The target is a DUF5678 domain-containing protein from the bacterial candidate phyla.

Target sequence: MAAIDWTKIYKKYKGLWVALKDDEQTVISSGKTLKETAEKAKTKGFEKPIFMRIPQRVSYFAGKNYIR

Starting minibinder sequence: SEYMVILSALLTLFKRLAPGDGELERRRAYYRRVARDNRENPRILVRVIEDIIVILRGLARNRPDYRRELEDIVALFREVQ

Here is the predicted structure of the unmutated complex.
């Protein structure tokens, strides 16, 4: 089973919050705050997304994204 | 509820701060289960949120991007109480 490739999300959404589907690869919404991101996801009909903030700086190691 | 949004963000951050640590993974699973089973009890959810925040502040002490993420979550928690 291949590991999740976070490179595209980290580049596109650095410094932002994202709401993800259960696959942890599909971005439902994004925003500067958790609150804004959650409100956008709810408007799109997603009630239980996965929320995380994408770090401003990203270190790549062994095909995974790490926060320094 | 906004408490469940806060918990989702906290539990996701918890997983990212403690990769491969079996004890922390068991603690995270415990809190996830308690929150799920008590999602209609705000007093229990607040206690779970507070417990997780304490743990994550320790784990993120020397990790500034993770600490910023945690404090953004805490800001929402303070707003909704």
């Amino acid at each position: 089973m291949a590991a999740i490739d976070w490179t595209k999300i980290y580049k596109k959404y650095k410094g932002l919050w994202v709401a993800l589907k259960d696959d942890e690869q599909t971005v439902i919404s994004s925003g500067k705050t958790l609150k804004e991101t959650a409100e956008k996801a709810k408007t799109k009909g997603f009630e239980k997304p996965i929320f995380m903030r994408i770090p401003q700086r990203v270190s790549y190691f062994a095909g995974k994204n790490y926060i320094r | 509820s906004e408490y469940m949004v806060i918990l989702s963000a906290l539990l996701t951050l918890f997983k990212r701060l403690a990769p491969g640590d079996g004890e922390l993974e068991r603690r995270r699973a415990y809190y996830r289960r308690v929150a799920r089973d008590n999602r209609e009890n705000p007093r229990i959810l607040v206690r779970v949120i507070e417990d997780i925040i304490v743990i994550l502040r320790g784990l993120a002490r020397n990790r500034p991007d993770y600490r910023r993420e945690l404090e953004d979550i805490v800001a929402l928690f303070r707003e909704v109480q």

Nothing here is measured: every structure and every effect on binding is a model's prediction.

## Design 1

Problem: Is V5W/D65V predicted to improve binding of the starting binder, our first template, or is it a liability?

Solution: It's a predicted liability, and the template stays. On binder helix 1, V5 rests against target L34, A38 and F51; tryptophan trades L34 for E39, perhaps being too bulky to sit as valine does. On helix 4, V65 keeps target P55 and adds target I67 and R68, so more contact need not mean a better design.

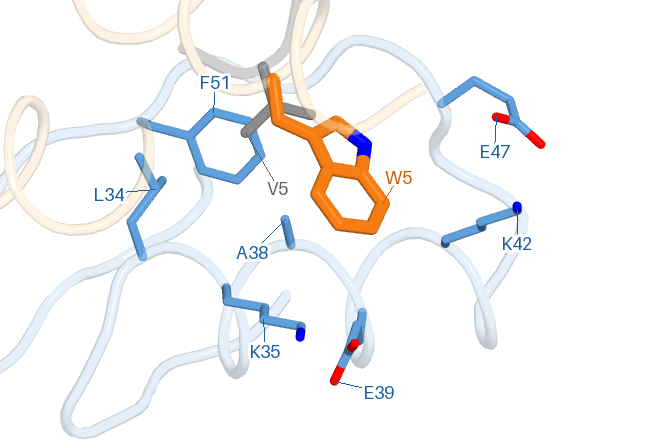
V5W near target L34, A38, E39 and F51, with the old side chain gray, the new one orange and target residues blue. These views use one predicted model apiece and draw its polar contacts as dashes; only those that persist from model to model count as bonds in the text.

## Design 2

Problem: State how E2D/E69Q alters the modelled interaction with the target.

Solution: The modelled interaction is greatly diminished. No reliable pose emerges. Binder E2 has no lasting contact to lose, whereas E69, on helix 4, lies against target W17 and R53 and hydrogen-bonds to the R53 backbone, making it the likelier culprit.

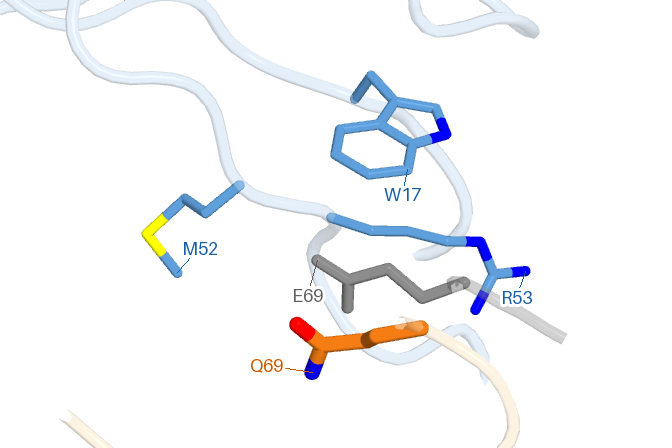
E69Q beside target W17, M52 and R53.

## Design 3

Problem: Classify the predicted effect of R16Y/E79R as affinity-enhancing, affinity-reducing or neutral.

Solution: Strongly affinity-reducing, by prediction. The binder cannot be placed with confidence. In the template, R16 on helix 1 meets target M52 and the R53 backbone, while E79 on helix 4 forms a salt bridge with target K35. Arginine at 79 could turn that attraction into repulsion.

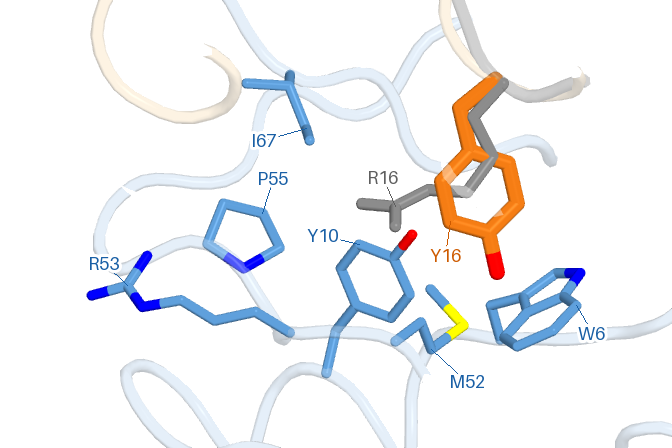
R16Y, laid onto the template's pose, near target M52, R53 and P55.

## Design 4

Problem: Does R63Y/L76F improve complementarity at the modelled interface?

Solution: Yes, predicted binding improves, and this becomes the template. Binder loop position 63 makes no steady contact before or after. On helix 4, F76 meets target L34 and K35 just as leucine does. The larger ring may cover their hydrocarbon surfaces better, but neither change is tested alone.

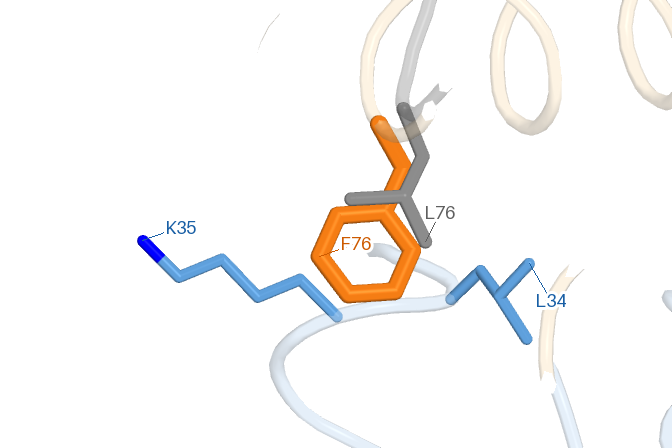
L76F against target L34 and K35.

## Design 5

Problem: How would you describe the impact of V5T/F76V on computed binding?

Solution: Strongly negative, as computed. Binder T5 keeps target F51 but loses L34 and A38. Binder V76 only grazes target L34, and binder E79 stops packing against target K35. A more polar residue and a smaller one probably leave this target helix poorly covered.

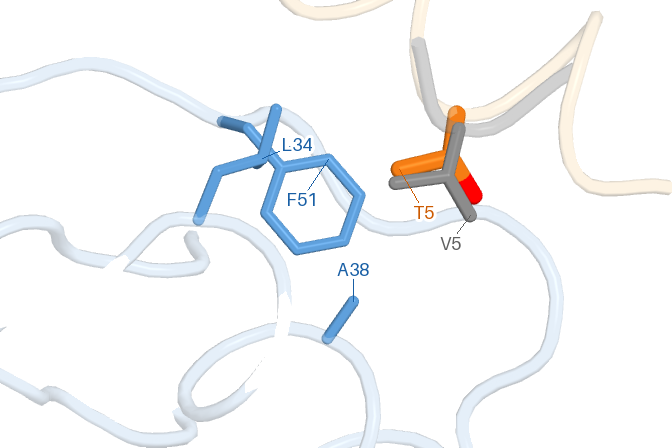
V5T near target L34, A38 and F51.

## Design 6

Problem: If you try Y66W/E69N in the binder, what outcome would you anticipate?

Solution: A steep decline in predicted binding. On helix 4, binder position 66 exchanges a hydrogen bond to target N65 for a faint touch on F61. The shorter binder N69 still meets target R53 but loses W17 and the backbone bond, suggesting that reach matters. Binder D65 also loses its bond to the target Q56 backbone.

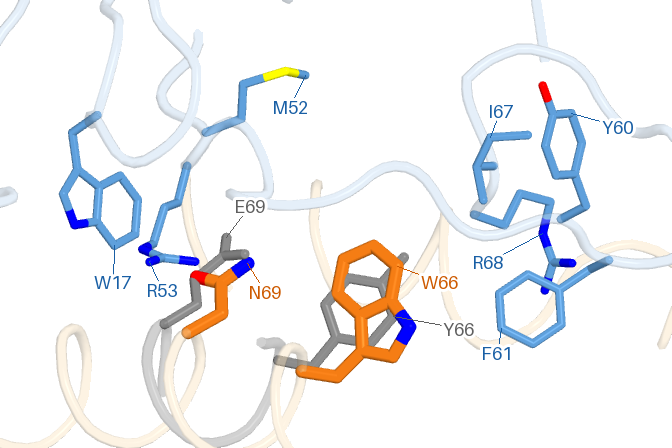
Y66W/E69N with target W17, R53 and F61.

## Design 7

Problem: Is S8H/A9V expected to improve binding, or is it a liability?

Solution: It's predicted to be a serious liability. On binder helix 1, H8 lacks serine's hydrogen bond to the target P49 backbone, while V9 adds target F51 to alanine's W17 and L34. The pose shifts, pulling binder V5 off target L34 and A38 and breaking binder E69's backbone bond. Added bulk may be prying the helix away.

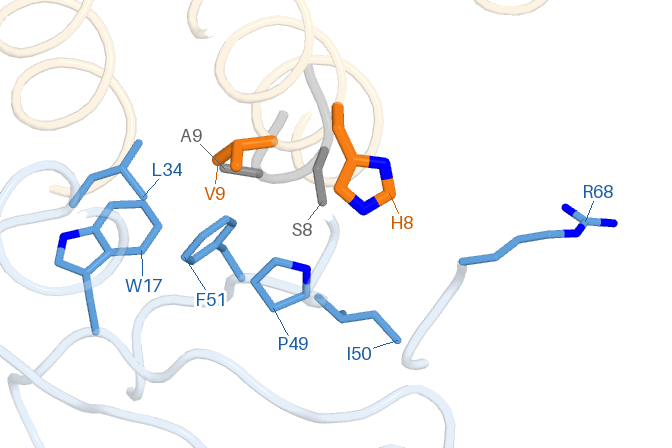
S8H/A9V among target W17, L34, P49, I50 and F51.

## Design 8

Problem: State how A9G/E69D alters the computed interaction.

Solution: The computed interaction is sharply diminished. Binder G9 hardly reaches target W17 and L34. Binder D69 gains a salt bridge to target R53 but loses the bond to its backbone. The pose moves, and binder D65 loses its links to target R53, P55 and Q56. Both new residues may simply be too short.

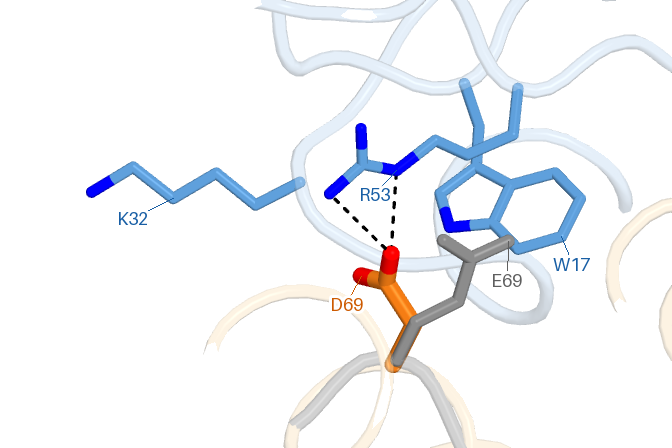
E69D near target W17, K32 and R53, with the old binder laid onto the new pose.

## Design 9

Problem: Would you predict D65Q/R68Y to be affinity-enhancing, affinity-reducing or neutral?

Solution: Affinity-reducing, in the model. Tyrosine at binder 68, on helix 4, removes a like charge beside target R53 and keeps the packing. But neutral Q65, though touching target P55 and I67, gives up aspartate's salt bridge to R53 and bond to the Q56 backbone. That loss plausibly outweighs any relief.

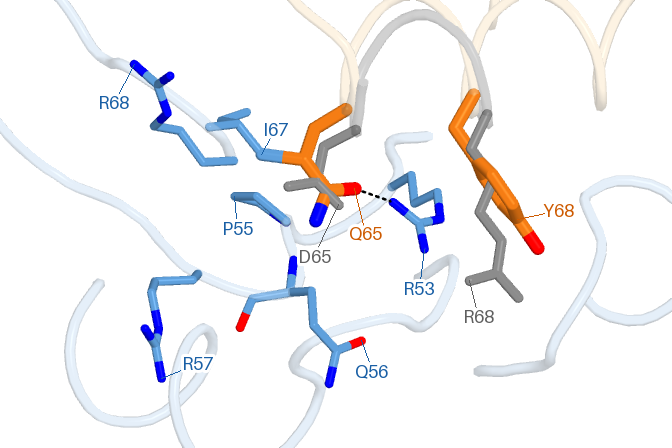
D65Q/R68Y near target R53, P55, Q56 and I67.

## Design 10

Problem: Does Y63F/E69Q improve the modelled fit to the target?

Solution: No, predicted binding worsens greatly. Binder F63 brushes target Y60, and binder Q69 keeps glutamate's contacts, though binder D65 loses its salt bridge to target R53. The contacts hardly explain so large a drop; negative charge near R53 may matter in itself.

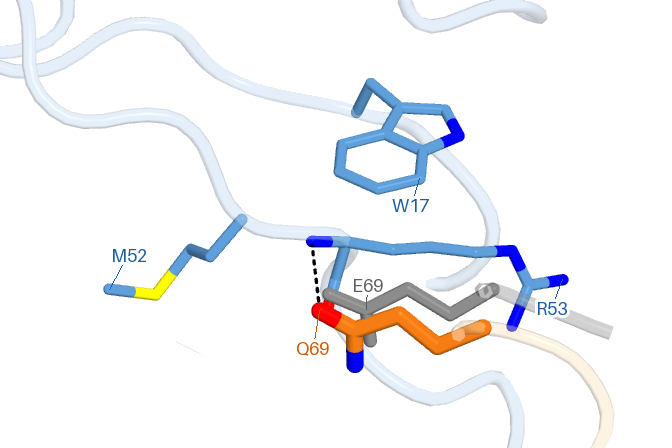
E69Q with target W17, M52 and R53.

## Design 11

Problem: How would you describe the predicted impact of V5L/R16Q on binding?

Solution: Very negative, the model predicts. With no trustworthy pose, the cause is uncertain. Leucine could crowd valine's place among target L34, A38 and F51, or glutamine could cover target M52 less well than the longer arginine.

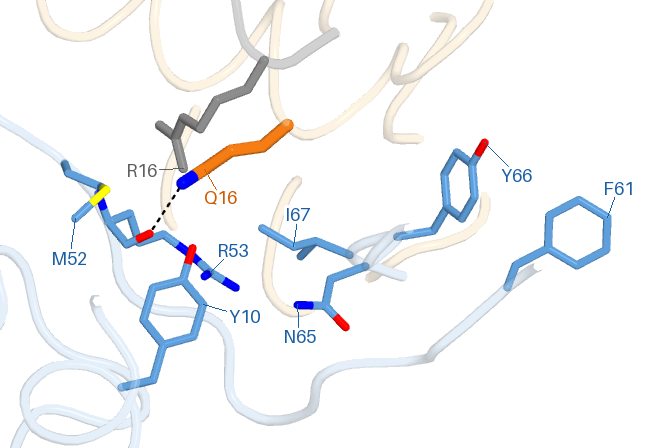
R16Q near target Y10, M52 and R53.

## Design 12

Problem: What would you anticipate from trying Y63R/R68H in the binder?

Solution: A decline in predicted binding. Binder H68 replaces a like-charge pairing with a hydrogen bond to target R53, and binder 63, back to arginine, still has no steady partner. These contacts do not explain the result.

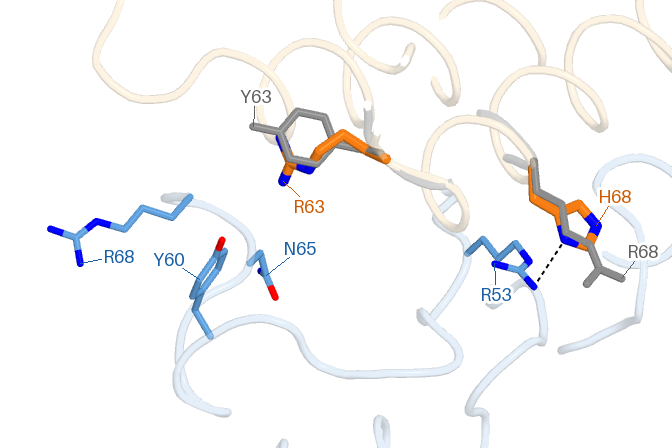
Y63R/R68H with target R53, Y60, N65 and R68.

## Design 13

Problem: Does E69D/F76W improve modelled binding, or is it a liability?

Solution: It's a major liability in the model. Binder W76 adds target A38, and binder T12 and D72 gain bonds to the target backbone. However, D69 trades target W17 and the R53 backbone bond for a salt bridge, and binder D65 loses its hold on target R53, P55 and Q56. The echo of design 8 points toward the shortened acid.

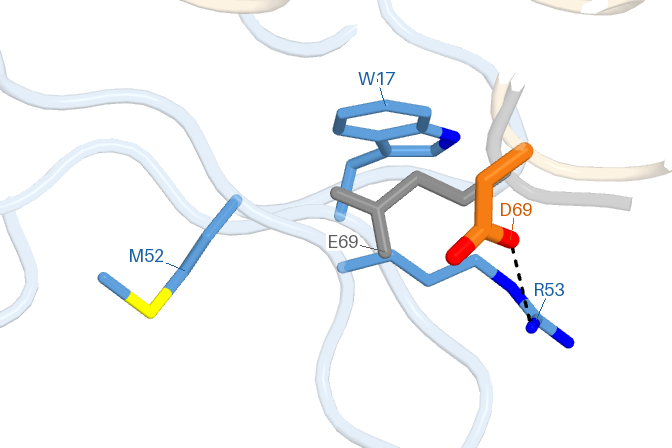
E69D beside target W17, M52 and R53.

## Design 14

Problem: State how D65M/Y66M alters the predicted interaction.

Solution: The predicted interaction is greatly diminished. Both methionines lie against target R68, and binder Y63 and D72 gain contacts. Gone, though, are the salt bridge to target R53 and the hydrogen bonds to target Q56 and N65. Nonpolar packing seems a poor substitute here.

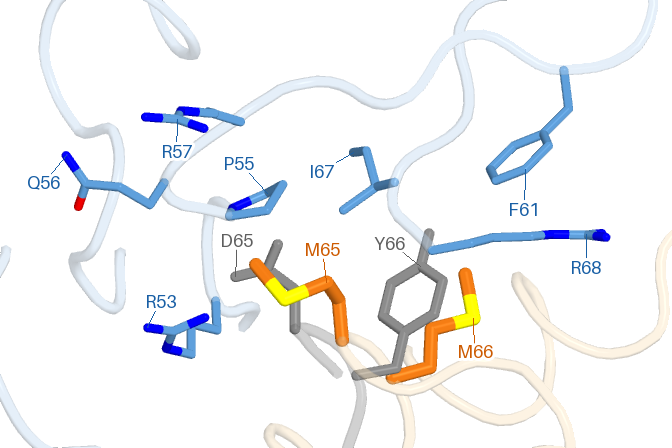
D65M/Y66M near target R53, P55, Q56 and R68.

## Design 15

Problem: Classify S8W/D72W by expected affinity: enhancing, reducing or neutral?

Solution: Expected to be severely affinity-reducing. No dependable pose is found. In the template, S8 bonds to the target P49 backbone, and D72, on helix 4, both touches and hydrogen-bonds to target W17. Two large rings probably do not fit at such close quarters.

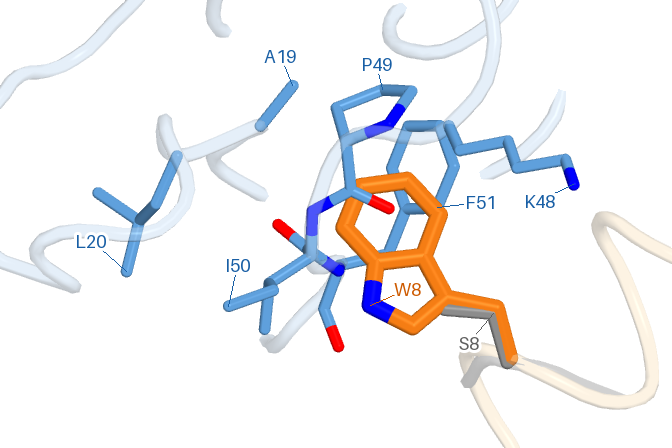
S8W, laid onto the template's pose, near target P49, I50 and F51.

## Design 16

Problem: Does S8A/T12N improve complementarity in the modelled complex?

Solution: Yes, predicted binding improves, and this becomes the template. Binder A8 gives up the bond to target P49 and lightly touches F51. A turn along helix 1, N12 skims target I50, F51 and M52, where threonine rests on M52. Binder D72 gains a salt bridge to target R53, which may help; the local contacts alone do not explain the gain.

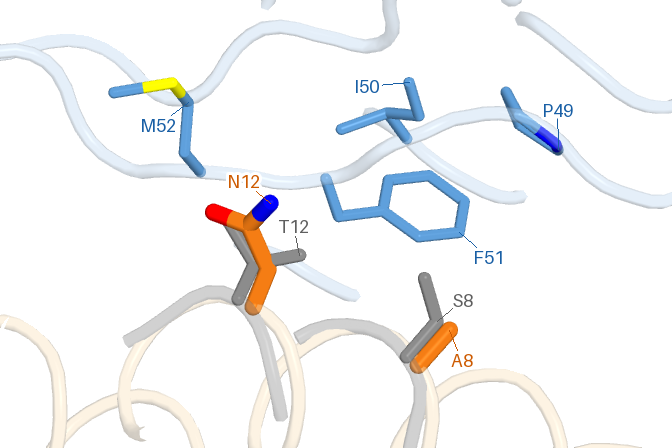
S8A/T12N along target P49, I50, F51 and M52.

## Design 17

Problem: How would you describe the impact of R16E/F76W on predicted binding?

Solution: Strongly negative, by prediction. Binder E16 scarcely reaches target M52 and K64. Binder N12 gains a bond to the target F51 backbone, but binder D65 loses its own to target Q56. Binder W76 reaches target A38, while binder V5 loses both that residue and L34. Charge reversal, crowding or both may be responsible.

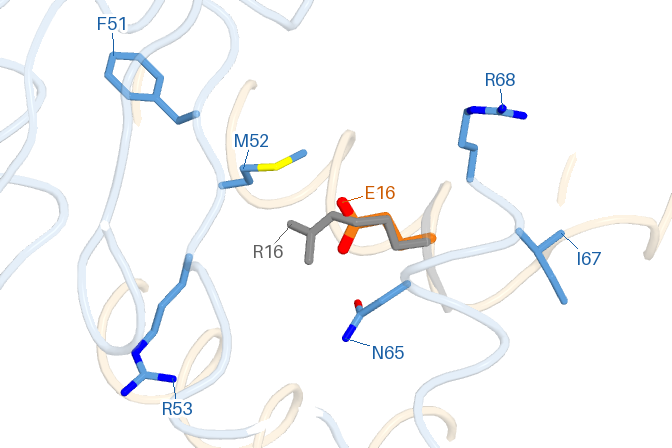
R16E near target F51, M52 and R53.

## What the target wants

The best is design 16, which carries S8A/T12N/R63Y/L76F. It has a confidently modelled interface and is predicted to be far better than the start.

Final sequence: SEYMVILAALLNLFKRLAPGDGELERRRAYYRRVARDNRENPRILVRVIEDIIVILRGLARNYPDYRRELEDIVAFFREVQ

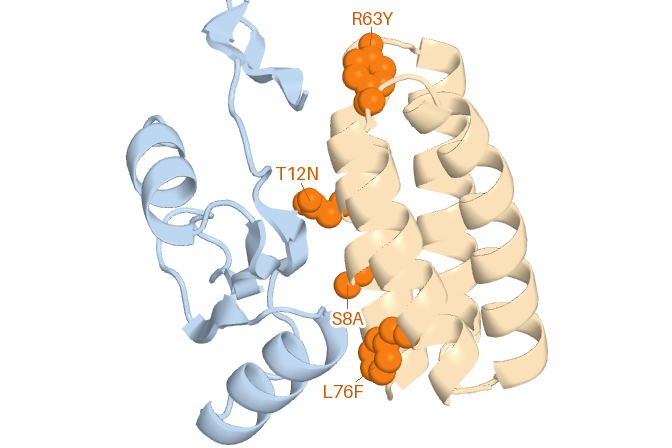
The final complex, with the target pale blue, the binder pale orange and side chains that differ from the start as orange spheres.

Because changes come in pairs, each preference is an inference. The predictions favor nonpolar cover over target W17, L34, A38 and F51, supplied by compact V5 and A9 on binder helix 1 and by I73 and F76 on helix 4. Designs with valine or tryptophan at binder 76 fare far worse, as do those with glycine or valine at 9. Binder position 8 does best small, with alanine accompanied by N12, and the long binder R16 is worth keeping against target M52.

Around target R53, the predictions favor binder acids of particular lengths: aspartate at 65 and 72, and glutamate at 69, which reaches both target W17 and the R53 backbone. Binder E79 likewise pairs with target K35. They disfavor neutralizing or reversing these charges, shortening E69, and adding bulk at binder 5, 8 or 9, even when new contacts appear in return.